# Designing a minibinder for a CobW C-terminal domain-containing protein

The target is a CobW C-terminal domain-containing protein from Heterosigma akashiwo.

Target sequence: MPTCTLPFCVCLLQPNSLTRLMDFVVSDMSTVIRSKGFCWLATRNDQMGVWSQAGGSYTQGPGGAWWAATPAAEWPEDPEEAACVREDFEGPYGDRRQELVFIGMGMDASQLRGRLTNALLTDKEMAAGPASWAALEDSFPEWLLEGAEEGEEDK

Starting minibinder: QPSAEDLILISIRQGPKSGEPEEEVYVLKPEDIDIMAEYLASKYKSELIKEGIRENMRMIKELRQ

In silico complex, binder last:
Amino acid sequence: MPTCTLPFCVCLLQPNSLTRLMDFVVSDMSTVIRSKGFCWLATRNDQMGVWSQAGGSYTQGPGGAWWAATPAAEWPEDPEEAACVREDFEGPYGDRRQELVFIGMGMDASQLRGRLTNALLTDKEMAAGPASWAALEDSFPEWLLEGAEEGEEDK
Amino acid sequence: QPSAEDLILISIRQGPKSGEPEEEVYVLKPEDIDIMAEYLASKYKSELIKEGIRENMRMIKELRQ
């Protein structure tokens, strides 16, 4: 029996467990030359996680708050820009999501998707809600890792 | 029909409302790399992320040598 049968089944939009995502990253990535994008992490729910990987080197750091975690007063004042922001909103979590690009040779898309899906919260974890997500294991360094401060986005 | 030696791009979007699998698979030809770099960069607002994407694609272009 599915655990989520309601029309508002927000479980369709699920963040990652950081611990399980890092297990993916340290596993076999031999076919992946580069990957880049952003991700949604359950234990860091207000901040976009910027993903960057080249060969065996991997970095993850803060990309700024999701718009859904940004007070409305701080949204773009231009109505057209604000409308563009809203285009990415879906459901109760707003613009929180993953978008990842993998570039490599001999990659298997189904295998990569399957391995990434294993990092998502389970339906039970998802249903427990953001307060419970904050208690999930996250023993990784706070963002602002060495080299992560090179951005010029302090405006 | 990509082969094991083809350079491939897989774009994965997880968690959208549609429930549709959002993966796209492209065989990257050398002439497409610059266009693809701008396409991927256009998906992000952060200039740091945009520059990182362009750098990665430039590095990949050099690996094709």
């Amino acid at each position: 029996m599915p655990t989520c049968t309601l029309p508002f089944c927000v479980c369709l939009l699920q963040p990652n467990s950081l611990t399980r995502l890092m297990d993916f990253v340290v596993s076999d990535m031999s076919t992946v030359i580069r990957s880049k994008g952003f991700c949604w992490l359950a234990t860091r729910n207000d901040q976009m996680g910027v993903w960057s990987q080249a060969g065996g080197s991997y970095t993850q750091g803060p990309g700024g708050a999701w718009w859904a975690a940004t007070p409305a007063a701080e949204w773009p004042e231009d109505p057209e820009e604000a409308a563009c922001v809203r285009e990415d909103f879906e459901g109760p979590y707003g613009d929180r999501r993953q978008e990842l690009v993998f570039i490599g040779m001999g990659m298997d898309a189904s295998q990569l998707r399957g391995r990434l899906t294993n990092a998502l919260l389970t339906d039970k974890e998802m249903a427990a809600g953001p307060a419970s997500w904050a208690a999930l294991e996250d023993s990784f360094p706070e963002w602002l890792l060495e080299g992560a401060e090179e951005g010029e986005e302090d405006k | 029909q990509p082969s094991a030696e083809d350079l491939i791009l897989i774009s994965i979007r997880q968690g959208p409302k549609s429930g549709e699998p959002e993966e796209e698979v492209y065989v990257l030809k050398p002439e497409d790399i610059d266009i693809m770099a701008e396409y991927l960069a256009s998906k992000y607002k952060s200039e740091l992320i945009k520059e990182g994407i362009r750098e990665n694609m430039r590095m990949i272009k050099e690996l094709r040598q």

All structures and binding outcomes here are computed predictions, and none comes from an assay.

## L7V

What happens when the binder's loop residue L7, which rests against the target's I103 and G104, becomes valine? Predicted affinity falls, and the starting design remains the current lead. The variant cannot be placed reliably, but the shorter side chain may not reach as far across this surface.

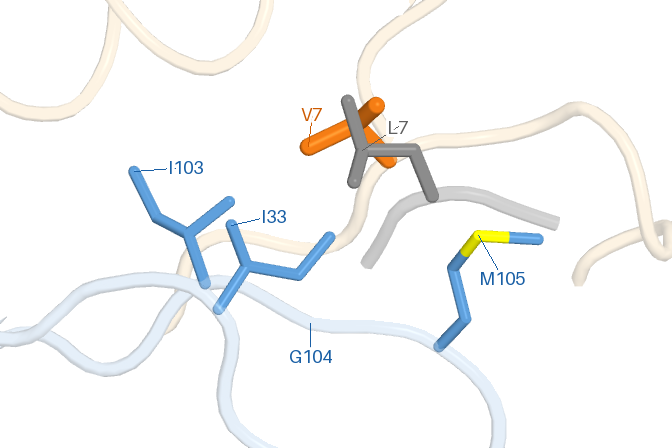
L7V is overlaid on the earlier pose, with the old side chain gray, the new one orange, and target residues I33, I103, G104 and M105 blue. These views use one predicted model apiece and draw its polar contacts as dashes; a bond that most other predictions lack is treated as absent in the text.

## I49L

The binder's I49, in its second helix, touches target V50; how does leucine compare? It is expected to enhance affinity, and this variant becomes the current lead. L49 lies against the target's K36, G37 and F38, while binder L48 picks up V50. Binder I10 also reaches target L112, and binder K45 forms a salt bridge with target E87. Leucine branches farther from the backbone, which may let the helix settle better.

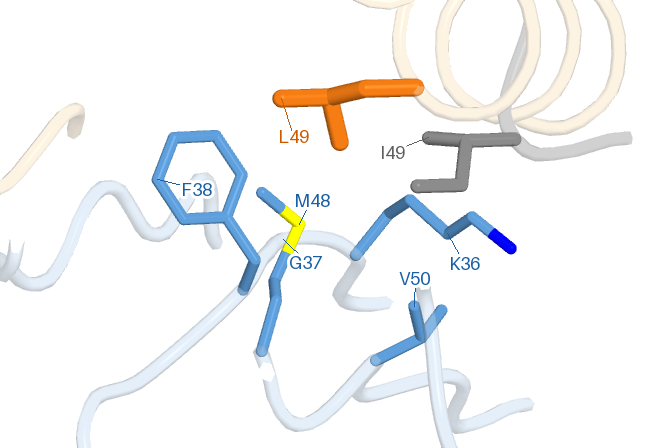
I49L is shown with target K36, G37, F38 and V50.

## Y44R

Can arginine stand in for the binder's Y44, a loop residue now leaning on target V101? Predicted affinity falls sharply, and no dependable complex emerges. A flexible, charged chain is probably a poor replacement for an aromatic ring beside valine.

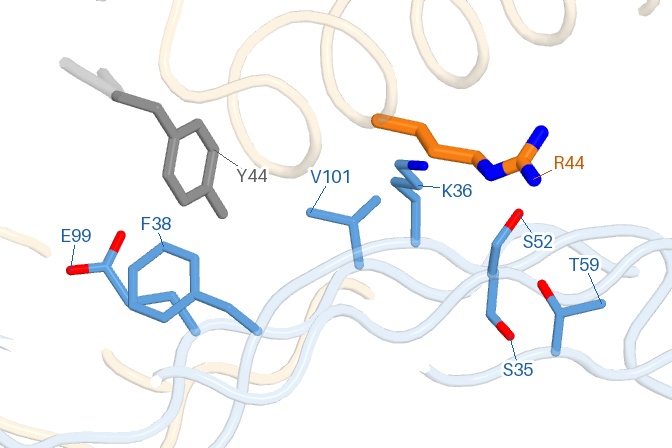
Y44R is overlaid on the earlier pose near target K36, F38 and V101.

## I10P

In the binder's first strand, I10 shares backbone hydrogen bonding with target F102 and touches M107, A109 and L112. What does proline do here? The predicted effect is strongly negative, with the binder's position left uncertain. Proline has no backbone NH and fits poorly within strands, so it likely disrupts the pairing.

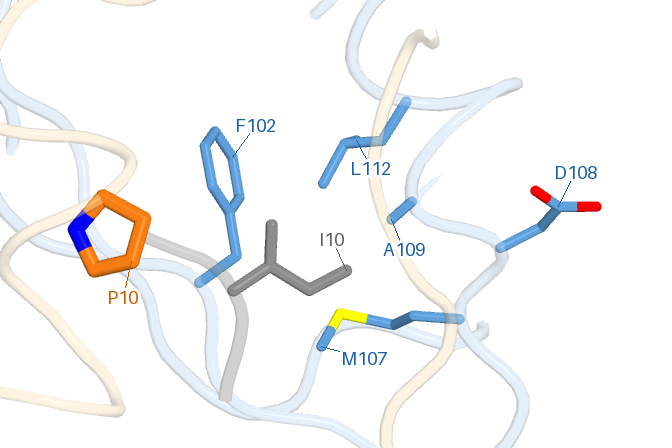
I10P is overlaid on the earlier pose beside target F102, M107, A109 and L112.

## D6S, L28M and N56Y

The binder's loop residues D6 and L28 graze target G104–G106 and I103, respectively, while its helical N56 hydrogen-bonds to target R34. How do serine, methionine and tyrosine fare in their places? The variant is expected to be a much weaker binder and has no trustworthy placement. A bulky ring may disturb the contact with R34, though this step cannot separate the three changes.

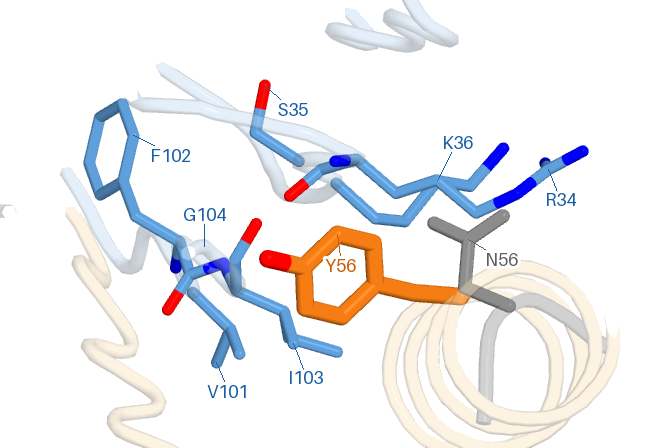
N56Y is overlaid on the earlier pose near target R34, S35 and K36.

## A4L, L7R and V25S

What follows from A4L, L7R and V25S together? The binder's A4 makes a backbone hydrogen bond with target G106, its L7 covers I103–M105, and its V25, in the second strand, brushes A109. Predicted affinity falls steeply, leaving no clear binding geometry. Putting a charge on the nonpolar patch under position 7 is one plausible cause among the three.

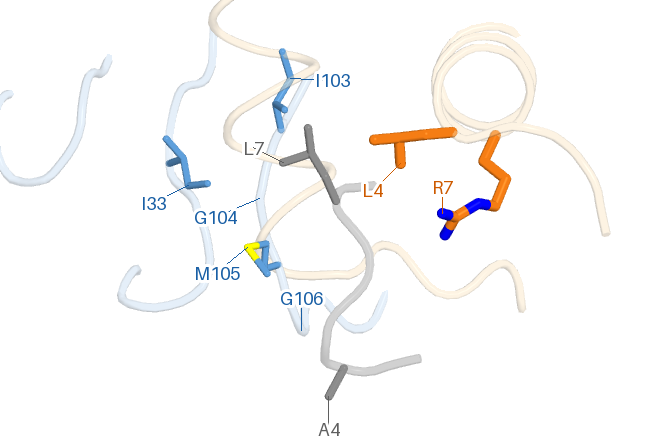
L7R and A4L are overlaid on the earlier pose along target I103–G106.

## I12R, G15W and E23I

The binder's I12 pairs its backbone with target L100 and nestles among F102, L112, R113 and L116. Its G15 bonds to the backbone of target L12, and its E23 forms a salt bridge with R113. What do I12R, G15W and E23I bring? They are expected to reduce affinity greatly, and the modelled complex is unreliable. Arginine in a hydrophobic pocket next to another arginine is a likely problem, although the other changes may contribute.

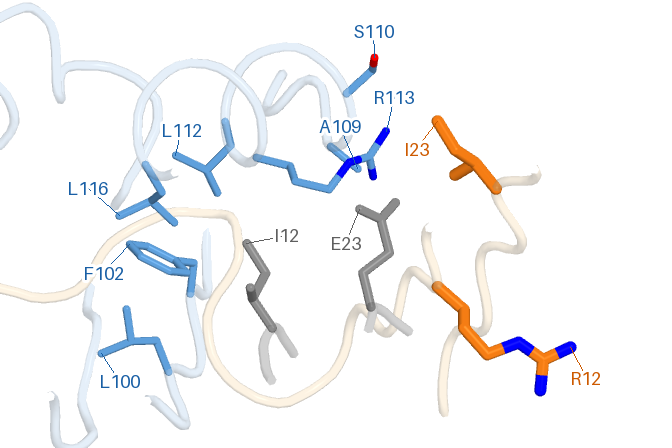
I12R and E23I are overlaid on the earlier pose near target F102, L112, R113 and L116.

## S11I, Q14T and G15L

How does the binder's first strand respond to S11I, Q14T and G15L? S11 skims target L100 and V101, while Q14 and G15 make backbone hydrogen bonds with target Q98 and L12. The predicted effect is very negative. With no credible structure and three changes at once, the cause stays open, though added bulk could crowd the strand.

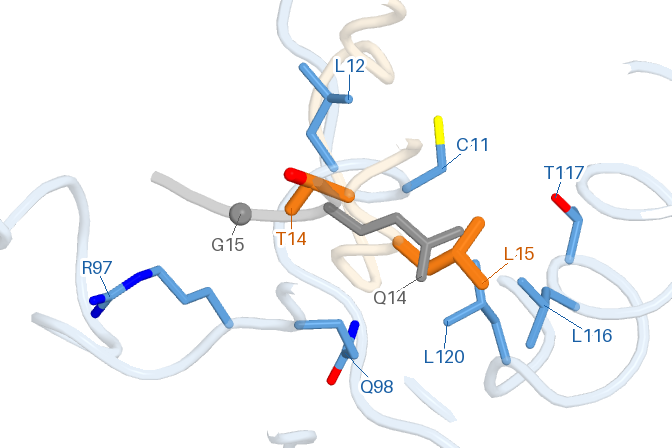
Q14T and G15L are overlaid on the earlier pose near target L12, Q98 and L120.

## G15N

What about asparagine alone at the binder's G15, whose backbone bonds to target L12? Predicted affinity is essentially unchanged, so the current lead stays. N15 makes no lasting contact, but binder Q14 and P21 now touch target L12. Binder I12 loses target L112, and binder K17 loses a salt bridge to D88. These gains and losses may cancel, and glycine does not appear essential here.

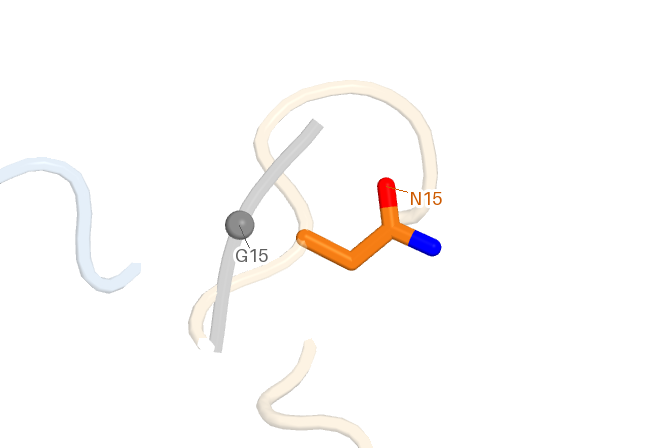
G15N is shown with the old binder overlaid on the new pose and no target residue near enough to draw.

## E5N, D6N and I8D

The binder's E5 and D6 sit lightly against the target loop around M105, and its strand residue I8 bonds to the backbone of G104 and touches M107. Where do E5N, D6N and I8D take the design? It is expected to be a weaker binder. D8 keeps the G104 bond and adds one to the backbone of G106, but loses M107. The binder moves, its L9 trading target V101 for F8. Losing a nonpolar side chain at position 8 may contribute.

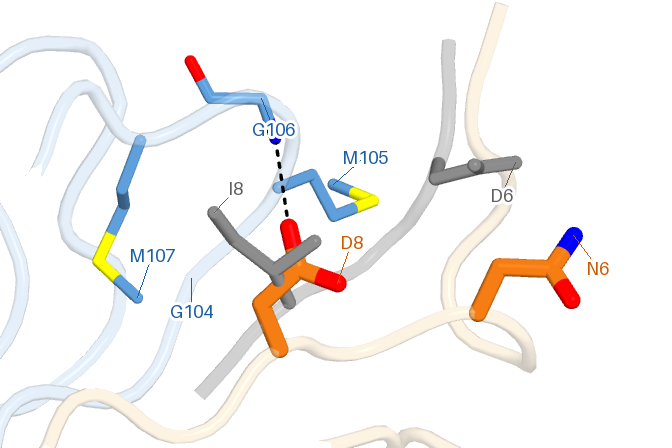
I8D and D6N are shown beside target G104–M107.

## K45P

The binder's loop residue K45 forms salt bridges with target E87 and D88 and hydrogen-bonds to the backbone of C84. What is the effect of proline? Predicted affinity falls, and the binding arrangement becomes uncertain. Proline can make none of those side-chain bonds and may also distort the loop.

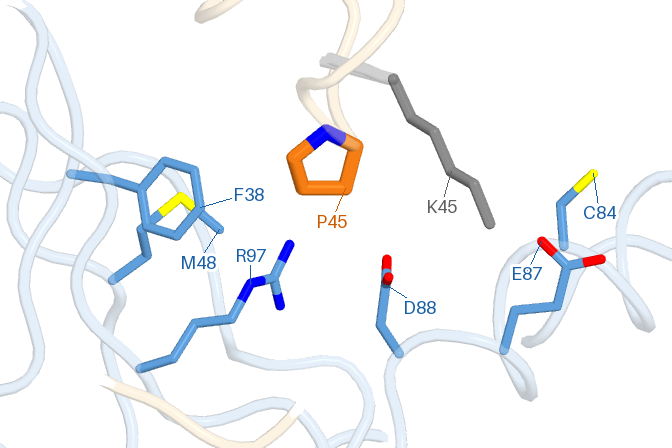
K45P is shown with target C84, E87 and D88.

## P16A, L40F and N56D

What comes of combining P16A, L40F and N56D? The binder's loop residue P16 touches target E90 and R97, its L40 in the first helix has no consistent partner, and its N56 hydrogen-bonds to R34. Predicted affinity rises substantially, and all three changes enter the current lead.

D56 forms salt bridges with target R34 and K36, whereas A16 only grazes E90 and F40 has no regular contact. An acid facing two basic residues is the most visible explanation, but no step tests it alone.

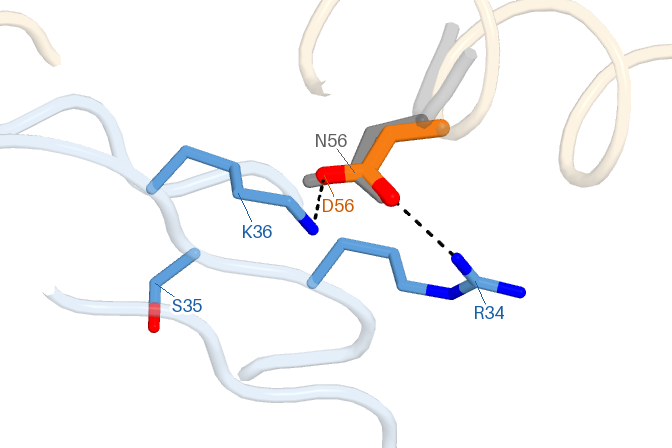
N56D is shown with target R34, S35 and K36.

## L7F, I10M and L49F

The binder's L7 contacts target I103 and G104, its I10 contacts F102, M107 and A109, and its L49 contacts G37 and F38. How do phenylalanine at 7 and 49 and methionine at 10 perform? They are expected to reduce affinity severely, and the binder cannot be positioned with confidence. All three sites stay hydrophobic, which suggests that shape matters at one or more of them.

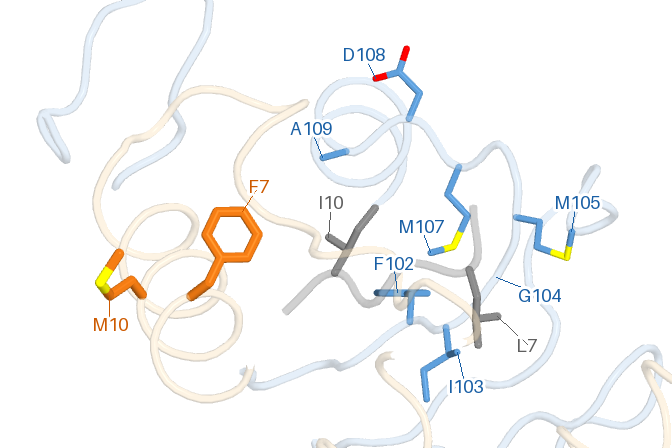
I10M and L7F are overlaid on the earlier pose near target F102, I103, G104 and M107.

## R13Y

What if the binder's strand residue R13, salt-bridged to target E99, becomes tyrosine? The predicted effect is negative. The binder adopts a different orientation, with Y13 against target L12. The lost charge pair may have helped hold the strand in place.

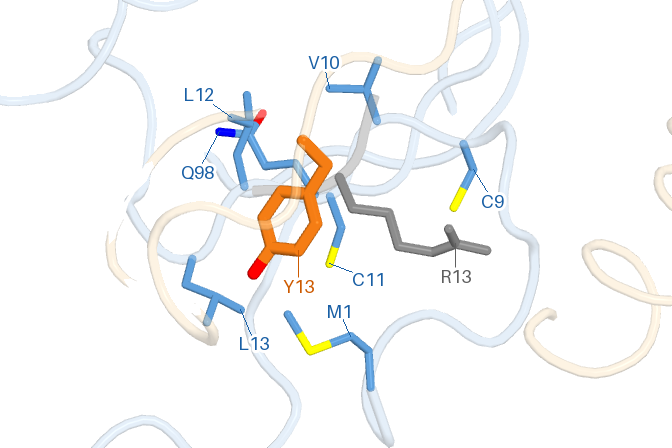
R13Y is shown near target V10, C11, L12 and L13.

## E5D, I8L and A41S

The binder's E5 brushes target M105, its I8 contacts G104 and M107, and its helical A41 has no stable partner. Do E5D, I8L and A41S make a difference? Predicted affinity holds about level, and the changes are not kept. L8 retains the backbone bond to G104 but loses M107, suggesting that this side-chain contact is dispensable.

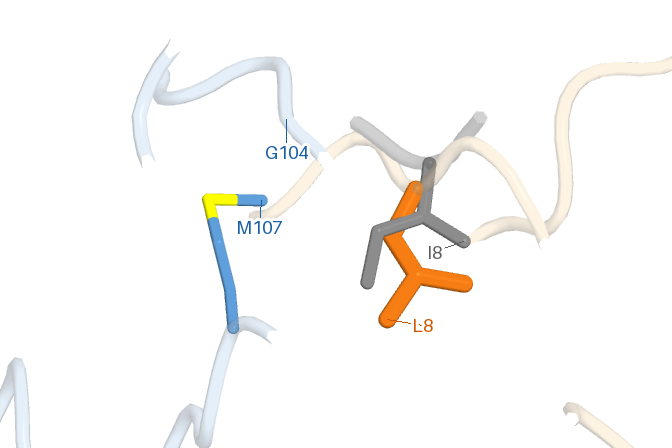
I8L is shown with target G104 and M107.

## E5R, K17R and L49I

How does the design fare with E5R, K17R and L49I? The binder's E5 lies lightly on target M105, its loop residue K17 on D88, and its L49 on G37 and F38. It is expected to be a far weaker binder. R17 has no persistent contact, and I49 moves to target G63. As the binder slides, its I12 loses the backbone bond to L100 and its R13 leaves E99. Undoing the earlier gain at position 49 may be part of the cause.

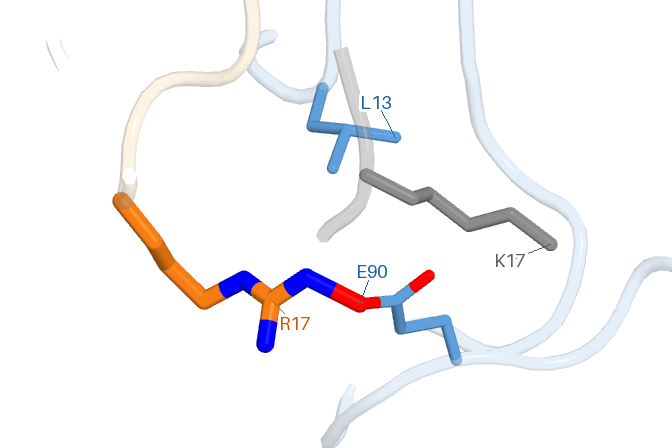
K17R is shown near target L13 and E90, with the old binder overlaid on the new pose.

## I8M, I12W and L49A

The binder's I8 touches target M107, its I12 occupies the pocket by F102, L112 and L116, and its L49 covers G37 and F38. What results from I8M, I12W and L49A? Predicted affinity falls as the binder repositions. W12 keeps R113 and L116 but bonds to the backbone of target C11 instead of L100. M8 loses M107, and A49 only skims V50 and G63. Tryptophan may be too large for its pocket and alanine too small for its patch, though neither is tested alone.

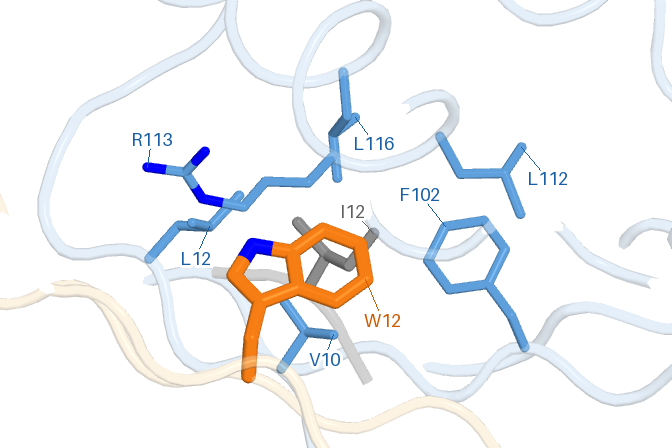
I12W is shown near target V10, F102, R113 and L116, with the old binder overlaid on the new pose.

## Q14N

The binder's Q14 hydrogen-bonds to target Q98 through both backbone and side chain, and touches L120. What does shortening it to asparagine do? It is expected to reduce affinity markedly. N14 keeps the bonds to Q98 but no longer reaches L120. Length may matter, yet the contacts hardly explain so large a drop.

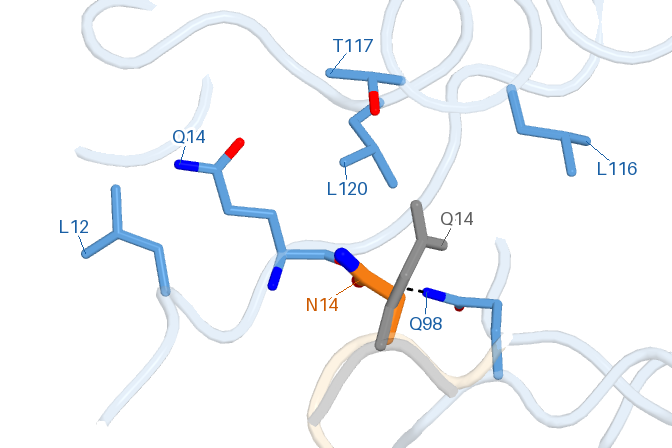
Q14N is shown with target Q98, L116 and L120.

## P21F, E23V and L48G

In the binder's second strand, P21 has no consistent partner and E23 pairs with target R113, while its helical L48 grazes V50. What do P21F, E23V and L48G do together? Predicted affinity rises, and this variant becomes the current lead.

F21 lies against the target's Q98, L116, T117 and L120, and its backbone hydrogen-bonds to R113. V23 rests on R113, and G48 makes no lasting contact. The binder shifts, its Q14 leaving Q98 for the target's L13 and Q14, and its A16 bonding to the backbone of target L12. Burying the new ring is a plausible source of the gain, though the changes are not separated.

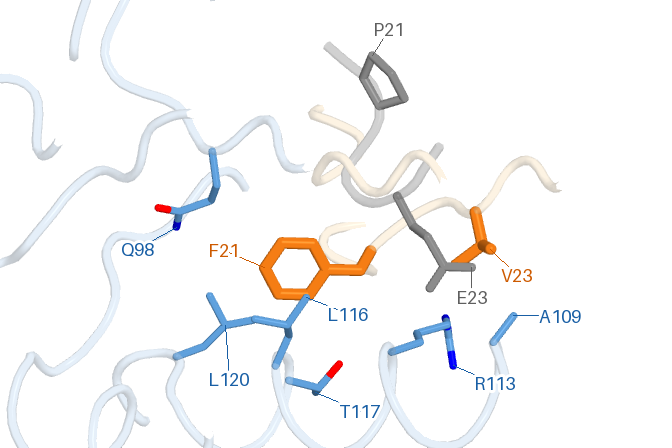
P21F and E23V are shown near target Q98, R113, L116 and L120, with the old binder overlaid on the new pose.

## The final design

The best design overall carries P16A, P21F, E23V, L40F, L48G, I49L and N56D. It is expected to be a much stronger binder than the start, and its interface is predicted with confidence.

Final sequence: QPSAEDLILISIRQGAKSGEFEVEVYVLKPEDIDIMAEYFASKYKSEGLKEGIREDMRMIKELRQ

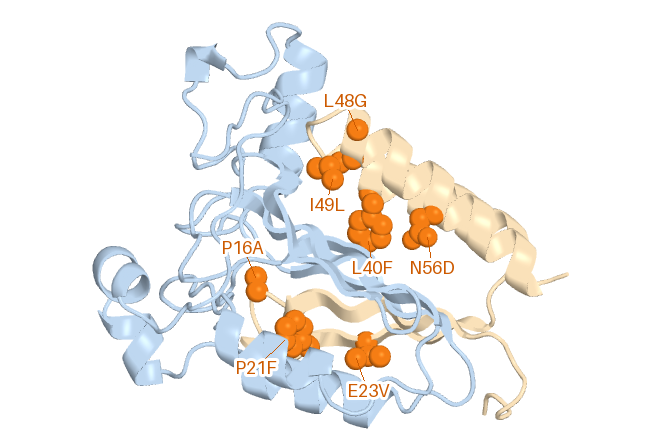
The final complex shows the target in pale blue, the binder in pale orange and the changed side chains as orange spheres.

## What does this target want from a binder?

The predictions favor a strand that pairs binder positions 8, 10 and 12 with the backbones of target G104, F102 and L100. They favor isoleucine at 10 and 12, leucine at 7 over target I103, arginine at 13 beside E99, and glutamine at 14, long enough to reach L120. Position 8 also accepts leucine.

Beyond that strand, they favor tyrosine at binder position 44, lysine at 45 and leucine at 49. In the final model, these and F40 cover the target surface around F38, V50 and W67. An aromatic ring at 21 against target L116 and L120, and an acid at 56 facing R34 and K36, also look favorable, though each arrives with other changes.

The predictions argue against proline at binder positions 10 and 45, shorter side chains at 7 and 14, and arginine at 44. Less certainly, they disfavor charge or extra bulk at the hydrophobic positions 7, 12 and 49 and charge at 8, mostly on the evidence of combined changes, and some of these combinations were never tried at each site.